# Reading the interface between a minibinder and angiopoietin-related protein 7

The most distinctive residue of this site is an arginine on a target loop, next to a tyrosine, where the starting binder meets it with both acidic and hydrophobic side chains. The target is angiopoietin-related protein 7 from scallops (Pectinidae), possibly a single domain of it, and the binder is a 78-residue helical miniprotein. Every structure and binding effect here is a computer prediction, with nothing measured.

Target: MKSCKNFTIVSYEINAIDCSDVNPAVHCSGIYRITPKPGVSFDVYCDMDTENGPWTVIQNRQNGEEEFYRPWTDYKNGFGNLRGNFWLGNDAIHHITVPESNLRIELVTWLGDFGYAQYSTFRVGNETANYRLTVSGFSGNLTYDCMAFHNGMMFSTYDRDNDFSTRHCAFVYKGGWWYKSCYCTNLNGGEYMPGHGNTKSLVWHSFYPGIRYTHMMTTRMLVKRLRELN

Starting binder: MSEERKEEIKKEIKEIVRFVVGGDNSDYKSFDYDDKIEIVENLINFDGVDTDEELRFVLDQLGIDFEEFKRKYEKKRQ

Here is the predicted structure of the unmutated complex.
Amino acid sequence: MKSCKNFTIVSYEINAIDCSDVNPAVHCSGIYRITPKPGVSFDVYCDMDTENGPWTVIQNRQNGEEEFYRPWTDYKNGFGNLRGNFWLGNDAIHHITVPESNLRIELVTWLGDFGYAQYSTFRVGNETANYRLTVSGFSGNLTYDCMAFHNGMMFSTYDRDNDFSTRHCAFVYKGGWWYKSCYCTNLNGGEYMPGHGNTKSLVWHSFYPGIRYTHMMTTRMLVKRLRELN
Amino acid sequence: MSEERKEEIKKEIKEIVRFVVGGDNSDYKSFDYDDKIEIVENLINFDGVDTDEELRFVLDQLGIDFEEFKRKYEKKRQ
């Protein structure tokens, strides 16, 4: 039986492409260095505890201490703290989701209700493709598949408008996301607060039936590599 | 378009206005352009406003020119 304590040291002894190469029987959740392809290495938080893992965490919102209203370059490179609130970075996310991955989204409302969505297909293009989203294969306990709304969209930030709206969605909703016209979900929303009705907050449309803009208290986005079948 | 459908759309506009602008303000034509567009896009995306007749009704409630909206909306999706 392994004993898990707080880890402050990145482990370099594991030759991991992503977190799925870290053995959860002997290793705890924490920060690991991964090398998804030769010459491309970076630190990630590996979740060894969530069902059907291990998972590589690409986004975490736990409180209001990190600014998410950020320019393209910050969303490209990543920002925040891997042990707290963060966006992993669109380049890193590209490398760990190609050619294909599974996505899990976990949401907790300010009333303490938990919801999750899983996607059997998740892929983010490179910067030349403006980090275009491919996502499908929805399952989970959420009644509304918000990522389907965003499928096929390029990423937008307040300084890079790639959306389908006559408005600049990233500027209006104060986030970096695959905005369309504009969103069904806004997990990188810039205004962290309890309740519902603030369209610039961390939103999943109709989390509760009949309430359009329920705010999330916490969000996580988790990925794992899709392994080849025989 | 039936009077029942018109009343349904008006009800949805009122509900969306509470989230976008706040309160029970029914002076929709005076709203900021960005707020008006958010209302229209919600109705198209989530409330089944799908025909030109329905869209004309919505845009009229908001004081937006149908032909100009339709052109911009379709162009952005190219």
């Amino acid at each position: 039986m392994k004993s898990c304590k707080n880890f402050t040291i990145v482990s370099y002894e594991i030759n991991a492409i992503d977190c799925s190469d870290v053995n959860p029987a002997v290793h705890c959740s924490g920060i690991y260095r991964i090398t998804p392809k030769p010459g491309v290495s970076f630190d990630v938080y590996c979740d060894m505890d969530t069902e059907n893992g291990p998972w590589t965490v690409i986004q975490n919102r736990q409180n209001g201490e990190e600014e998410f209203y950020r320019p393209w370059t910050d969303y490209k490179n990543g920002f925040g703290n891997l042990r707290g609130n963060f966006w992993l970075g669109n380049d890193a996310i590209h490398h760990i989701t190609v050619p294909e991955s599974n996505l899990r989204i976990e949401l907790v409302t300010w009333l303490g209700d938990f919801g999750y969505a899983q996607y059997s297909t998740f892929r983010v293009g490179n910067e030349t493709a403006n980090y275009r989203l491919t996502v499908s294969g929805f399952s989970g306990n959420l009644t509304y598949d918000c990522m389907a709304f965003h499928n096929g969209m390029m990423f937008s930030t307040y300084d890079r408008d790639n959306d389908f709206s006559t408005r600049h969605c990233a500027f209006v909703y104060k986030g970096g996301w695959w905005y369309k016209s504009c969103y069904c979900t806004n997990l990188n929303g810039g205004e962290y607060m309890p309740g519902h009705g603030n369209t610039k907050s961390l939103v999943w449309h109709s989390f509760y039936p009949g309430i359009r803009y329920t705010h999330m208290m916490t969000t996580r986005m988790l990925v794992k590599r899709l392994r080849e079948l025989n | 378009m039936s009077e029942e459908r018109k009343e349904e759309i008006k009800k949805e506009i009122k509900e969306i206005v509470r989230f976008v602008v706040g309160g029970d303000n029914s002076d929709y034509k005076s709203f900021d352009y960005d707020d008006k567009i958010e209302i229209v896009e919600n109705l198209i995306n989530f409330d089944g406003v799908d025909t030109d007749e329905e869209l004309r009704f919505v845009l009229d409630q908001l004081g937006i020119d149908f032909e100009e909206f339709k052109r911009k909306y379709e162009k952005k999706r190219q």

That arginine is Arg212. Binder helix 1 lies against it, helix 2 runs from Arg167 to an aromatic patch around Cys184, and helix 4 meets the loop around Phe164. Throughout, residues numbered above 100 belong to the target and the rest to the binder. Each step is compared with the parent, the top-ranked design up to that point.

## The Phe164 to Arg167 loop and its surroundings

Step 1, Glu41Leu, ranks far worse than the starting design. Glu41, on helix 2, forms a salt bridge with Arg167, hydrogen bonds to Ser165 and rests against Ser181. The model cannot place the variant reliably. Leucine has neither a charge nor a hydrogen-bonding group, which probably makes it a poor occupant of this polar spot.

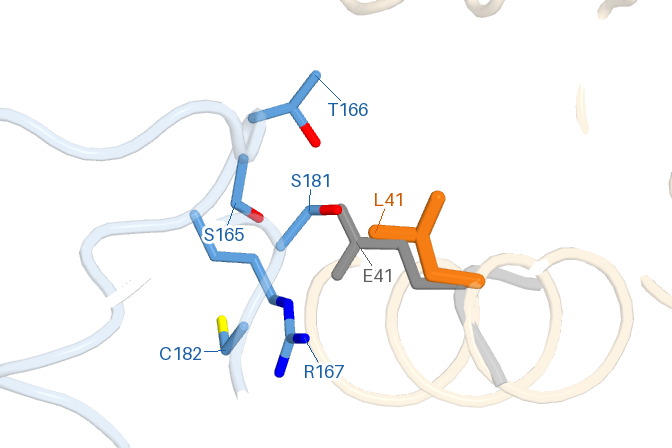
Glu41Leu laid onto the parent's pose near Ser165, Arg167 and Ser181, with the old side chain gray, the new one orange and target residues blue. Dashes in these pictures mark polar contacts in a single prediction; a bond that most other predictions lack is treated as absent in the text.

In step 2, Arg77Glu makes the design less likely to bind, by the model. Arg77, on helix 4, lies against Phe164 and hydrogen bonds to its backbone and to Ser181. No dependable arrangement emerges for the variant. Glutamate is shorter and cannot donate those bonds, and its charge may be unwelcome on a loop carrying Asp161 and Asp163.

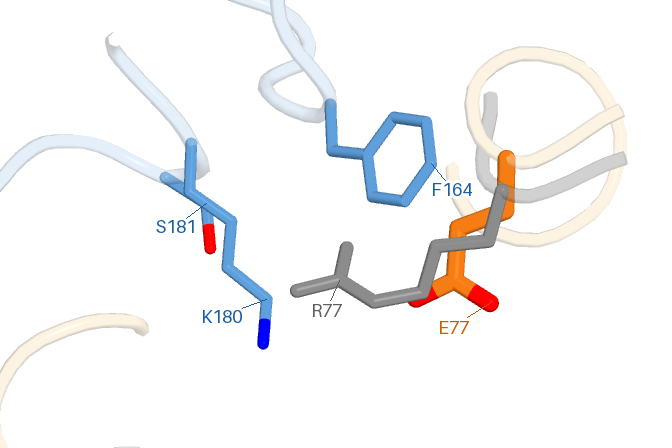
Arg77Glu with target residues Phe164, Lys180 and Ser181.

Step 3 combines Phe19Met + Glu38His + Phe46Leu + Tyr73Phe and ranks far worse. In the parent, Phe19 covers His196, Gly197 and Tyr213, while Glu38 bonds to Arg167, Tyr173 and Tyr213. Phe46 nestles among Tyr144, Phe149, Cys184 and His205, and Tyr73 only grazes Thr166 and Ser181. The variant's placement is uncertain, and the blame cannot be assigned to any single mutation.

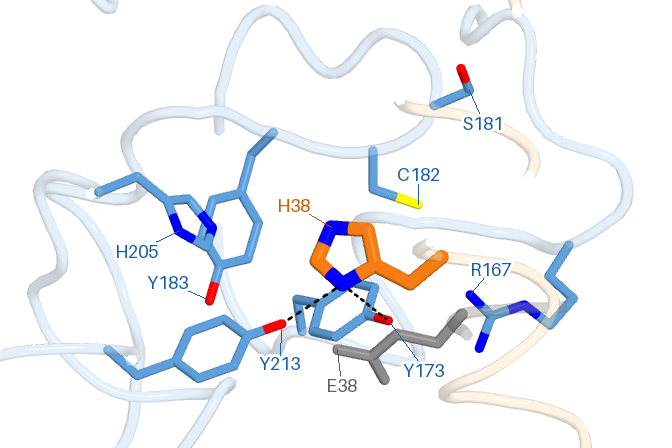
Glu38His with target residues including Arg167, Tyr173 and Tyr213.

Tyr73Arg, step 4, ranks better and gives us a new parent. Arg73 merely brushes Thr166, much as the tyrosine did. Nearby, Lys76 trades a hydrogen bond to the Asp163 backbone for side-chain packing there, and Arg77 loses its bond to Ser181. These contacts do not explain the gain.

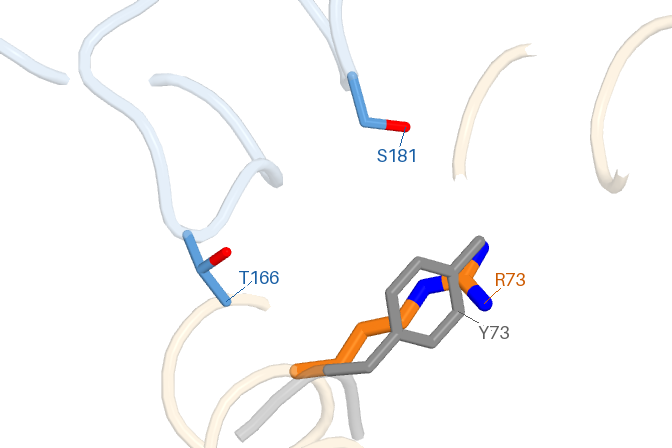
Tyr73Arg with target residues Thr166 and Ser181.

## Arg212, Tyr213 and their neighbors

Step 5 is Asn42Glu, which is predicted to stabilize the complex and is carried forward. Asn42, on helix 2, hydrogen bonds to Tyr213. Glutamate keeps that bond, leans against the tyrosine, and adds a hydrogen bond to His205 and a salt bridge with Arg212. Extra reach and a negative charge seem to let it tie these neighbors together.

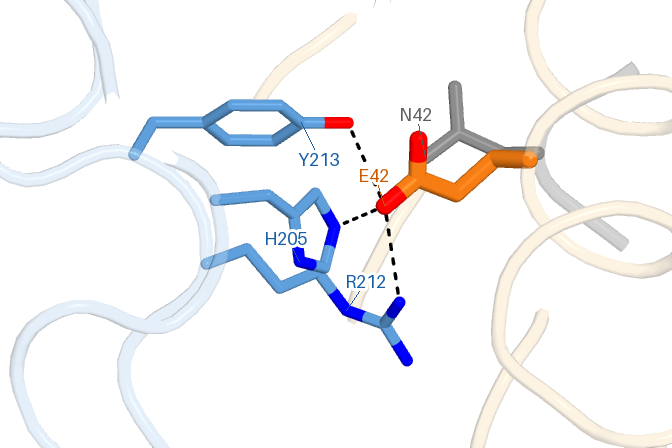
Asn42Glu with target residues His205, Arg212 and Tyr213.

With Phe19Asp in step 6, the design ranks better again, and the mutation stays. The helix 1 phenylalanine lies over Gly197 and Tyr213, whereas aspartate hardly reaches Gly197. Elsewhere, Glu38 lets go of Arg167 and gains a hydrogen bond to Thr199. The contacts offer no clear reason for the improvement, although an acid near Arg212 may be electrostatically favorable.

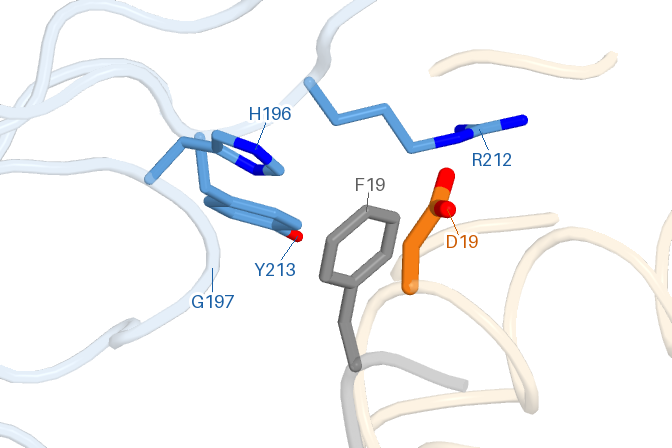
Phe19Asp with target residues His196, Gly197, Arg212 and Tyr213.

Step 7, Glu12Leu + Asp35Asn + Glu38Thr + Asp47His, is more likely to bind, by the model, and the whole set joins the parent. Glu12 has no persistent target contact by now, and leucine only skims Arg212. Position 35 stays out of contact. Thr38 keeps the glutamate's hydrogen bond to Tyr173 and exchanges Thr199 for Arg167, while His47 replaces a salt bridge to Arg212 with a hydrogen bond.

New salt bridges also join Glu15 to Arg212 and Asp34 to Arg167. Both arginines thus acquire new acidic partners, but which mutation deserves the credit is unknown.

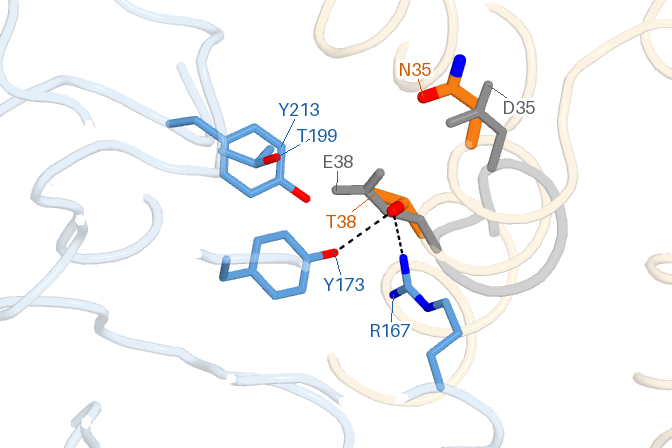
Glu38Thr and Asp35Asn with target residues Arg167, Tyr173, Thr199 and Tyr213.

## Helix 2 at Cys184, helix 1 at Arg212

Phe46Met ranks worse in step 8, so phenylalanine remains. The ring touches Tyr144, Cys184 and His205, and methionine holds on to the last two but loses Tyr144. A flexible hydrophobic chain apparently covers this patch less well than a broad, flat ring.

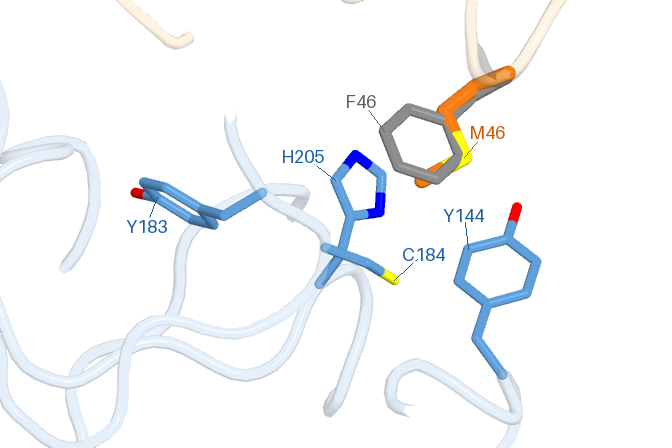
Phe46Met with target residues Tyr144, Tyr183, Cys184 and His205.

Step 9, Asp19Glu, is predicted to stabilize the complex and becomes the parent. By this stage Asp19 has a salt bridge with Arg212. Glutamate preserves it, settles along Ile211, Arg212 and Tyr213, and hydrogen bonds to the backbone of the latter two. Binder Val20 also comes into contact with Thr199. The added methylene probably brings the carboxylate within reach of the loop's backbone NH groups.

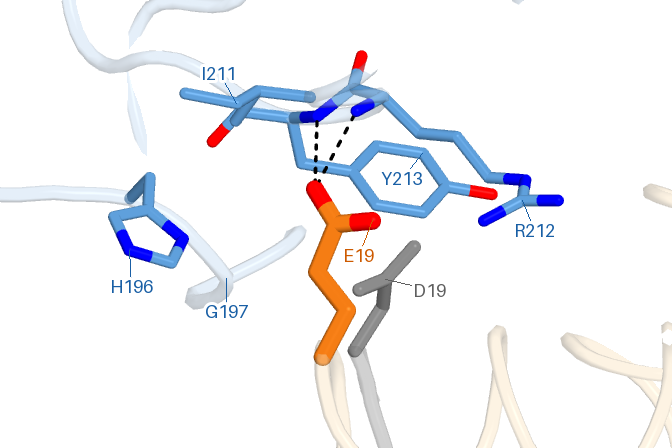
Asp19Glu with target residues including Ile211, Arg212 and Tyr213.

## Across the whole binding face

In step 10, Glu19Arg + Glu41Leu + Glu42Asn + Phe46Arg is far less likely to bind, by the model, and is dropped. It removes the acids paired with Arg212 and Arg167 at positions 19, 41 and 42, and puts a charge where the ring meets the aromatic patch. No trustworthy pose results. Glu41Leu was damaging alone in step 1, but the individual shares here cannot be separated.

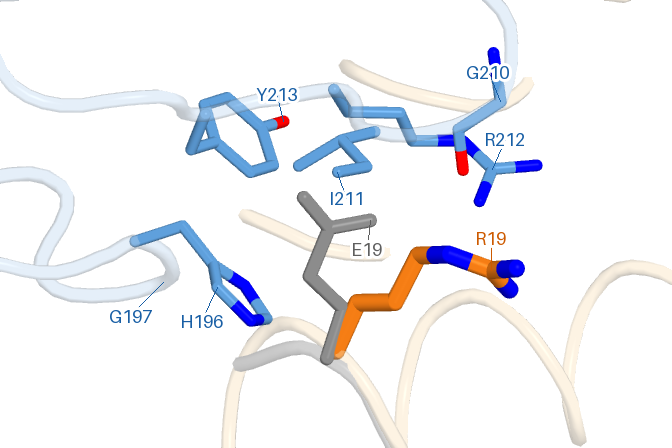
Glu19Arg laid onto the parent's pose, with target residues including Ile211, Arg212 and Tyr213.

Asp34Ser + Glu42Asn + Asn45Asp + Lys76Arg, step 11, ranks far worse than the parent. Before the change, Asp34 pairs with Arg167, and Glu42 links His205, Arg212 and Tyr213. Asn45 touches Phe149 and bonds to the Ser181 backbone, while Lys76 forms salt bridges with Asp161 and Asp163. The model finds no convincing docking for the variant. Losing acids beside both arginines is a plausible cause, though the other mutations may contribute.

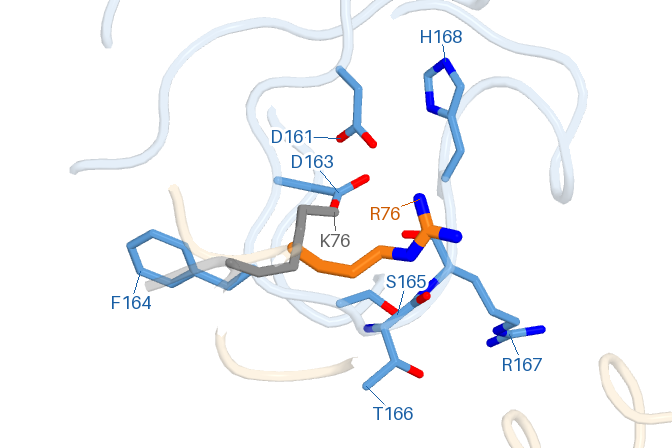
Lys76Arg laid onto the parent's pose, with target residues including Asp161, Asp163, Phe164 and Ser165.

## Helix 1 along the Ile211 to Tyr213 loop

Step 12, Ile16Asp, is predicted to destabilize the complex and is not kept. Ile16 rests against Arg212. Aspartate maintains contact and adds a salt bridge, but Glu19 loses its own bridge to that arginine. The acids may be competing for a single partner, so the design gives up a hydrophobic side chain without a net gain in ion pairs.

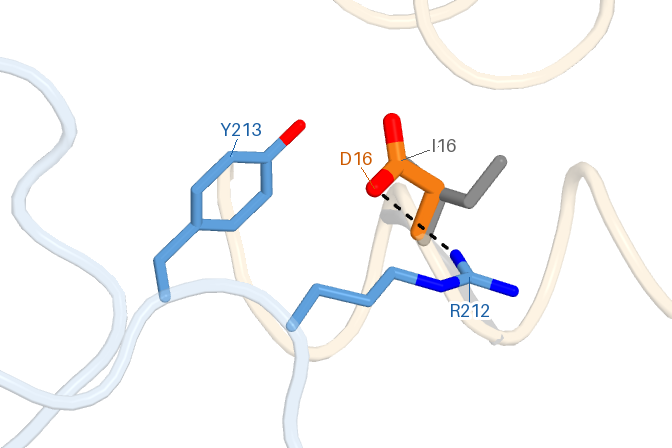
Ile16Asp with target residues Arg212 and Tyr213.

Glu19Tyr follows in step 13 and ranks far worse. Tyrosine still lies along Ile211, Arg212 and Tyr213, but it replaces the glutamate's salt bridge and backbone bonds with a hydrogen bond to the Gly210 backbone. Glu15 and Ile16 lose their hold on Arg212, and Val20 leaves Thr199. Together with step 6, this suggests that an acid suits the position better than an aromatic ring.

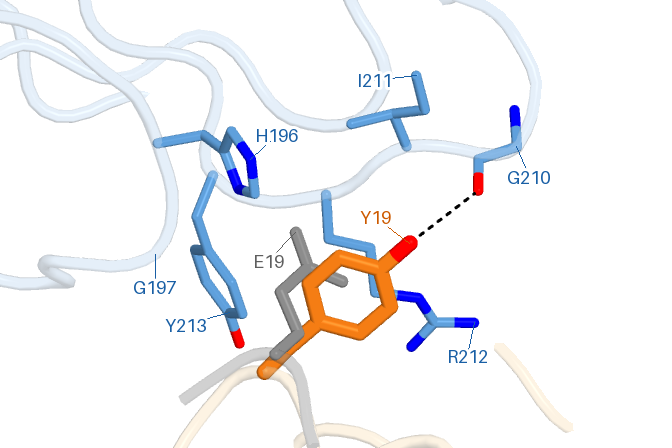
Glu19Tyr with target residues including Gly210, Ile211, Arg212 and Tyr213.

Step 14, Val20Thr, ranks about the same, and the parent keeps valine. Threonine retains the contact with Tyr213 but not Thr199, and Glu19 loses its contacts with Ile211 and Tyr213. The similar branched shape may be enough here, though the contacts do not show why those losses cost so little.

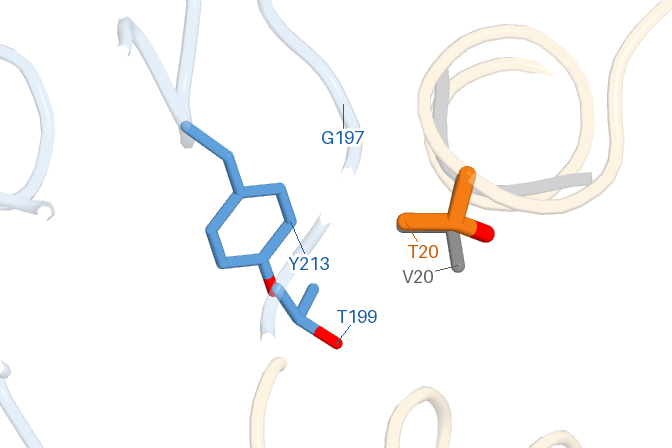
Val20Thr with target residues Gly197, Thr199 and Tyr213.

## The aromatic patch and the rim of the site

Phe46Glu, in step 15, is predicted to destabilize the complex severely. Where phenylalanine meets Tyr144, Phe149, Cys184 and His205, glutamate makes no lasting contact, and the binder shifts. Glu41 gains contacts with Ser165 and Thr166, while Glu15 and Ile16 come away from Arg212. A carboxylate is costly to strip of water, which probably keeps it off this largely nonpolar surface.

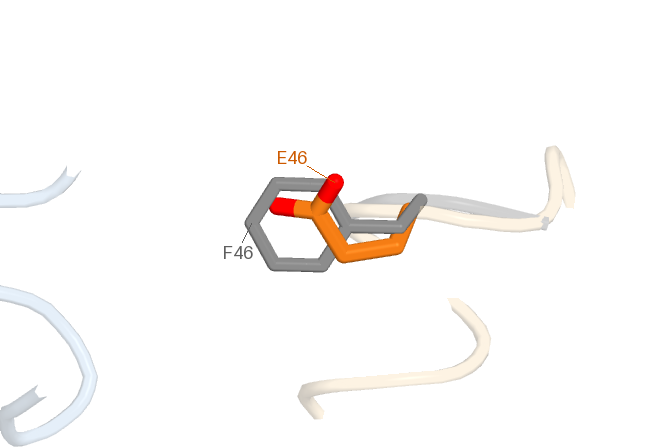
Phe46Glu with the old binder laid onto the new pose and no target residue near enough to be drawn.

In step 16, Phe46Gln ranks far worse as well. The parent's ring is lost from the same patch, and the model cannot settle on a reliable pose. Glutamine is neutral, so charge alone is unlikely to explain step 15. With methionine causing a smaller drop, the patch appears to favor hydrophobic bulk, preferably aromatic.

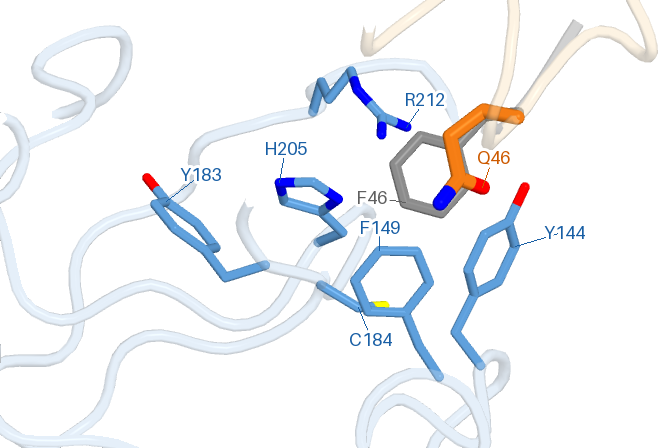
Phe46Gln with target residues including Tyr144, Phe149, Cys184 and His205.

Step 17, Glu15Ala, leaves the predicted likelihood of binding essentially unchanged, so the parent stands. Glu15 forms a salt bridge with Arg212, which alanine scarcely reaches. That bridge seems dispensable, perhaps because Glu19 and Glu42 already pair with the arginine.

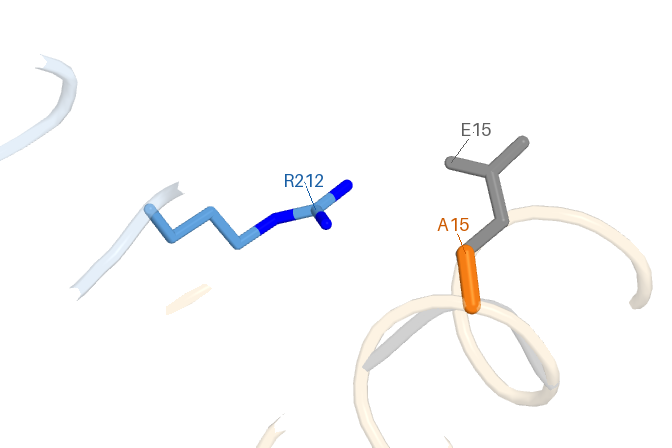
Glu15Ala with target residue Arg212.

## What this target wants from a binder

The best design is the one from step 9, carrying Glu12Leu + Phe19Glu + Asp35Asn + Glu38Thr + Asn42Glu + Asp47His + Tyr73Arg. It ranks far better than the start, and its interface is predicted with confidence.

Final binder: MSEERKEEIKKLIKEIVREVVGGDNSDYKSFDYDNKITIVEELINFHGVDTDEELRFVLDQLGIDFEEFKRKREKKRQ

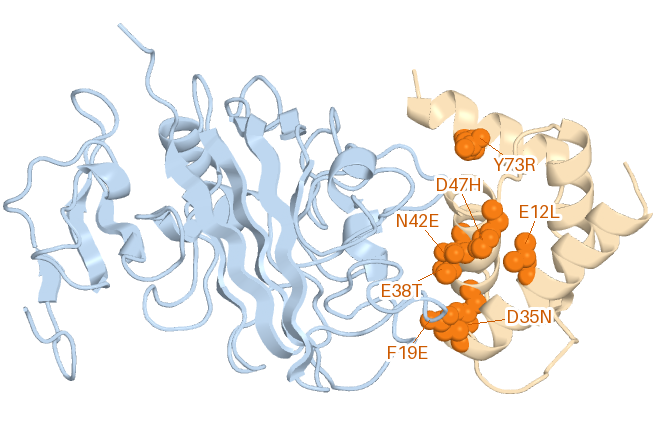
The final complex, with the target pale blue, the binder pale orange and side chains that differ from the start as orange spheres.

The predictions favor an aromatic anchor with well-placed charges around it. Phenylalanine at binder position 46 covers Tyr144, Phe149, Cys184 and His205 and outranks each replacement tried alone. Glutamates at 19 and 42 engage Arg212 and Tyr213, with isoleucine at 16 supplying hydrophobic contact. Glutamate at 41 serves Arg167, Ser165 and Ser181, and arginine at 77 lies against Phe164.

Asp34, Thr38, Asn45, His47 and Lys76 add polar contacts in the model, but none is tested alone. Arginine is favored over tyrosine at 73 for unclear reasons, while position 15 tolerates alanine and position 20 threonine.

The predictions argue against a polar or charged side chain at 46, leucine at 41, an aromatic ring at 19 and an acid at 77. They also disfavor an extra acid at 16, where a new salt bridge to Arg212 comes at the expense of an existing one.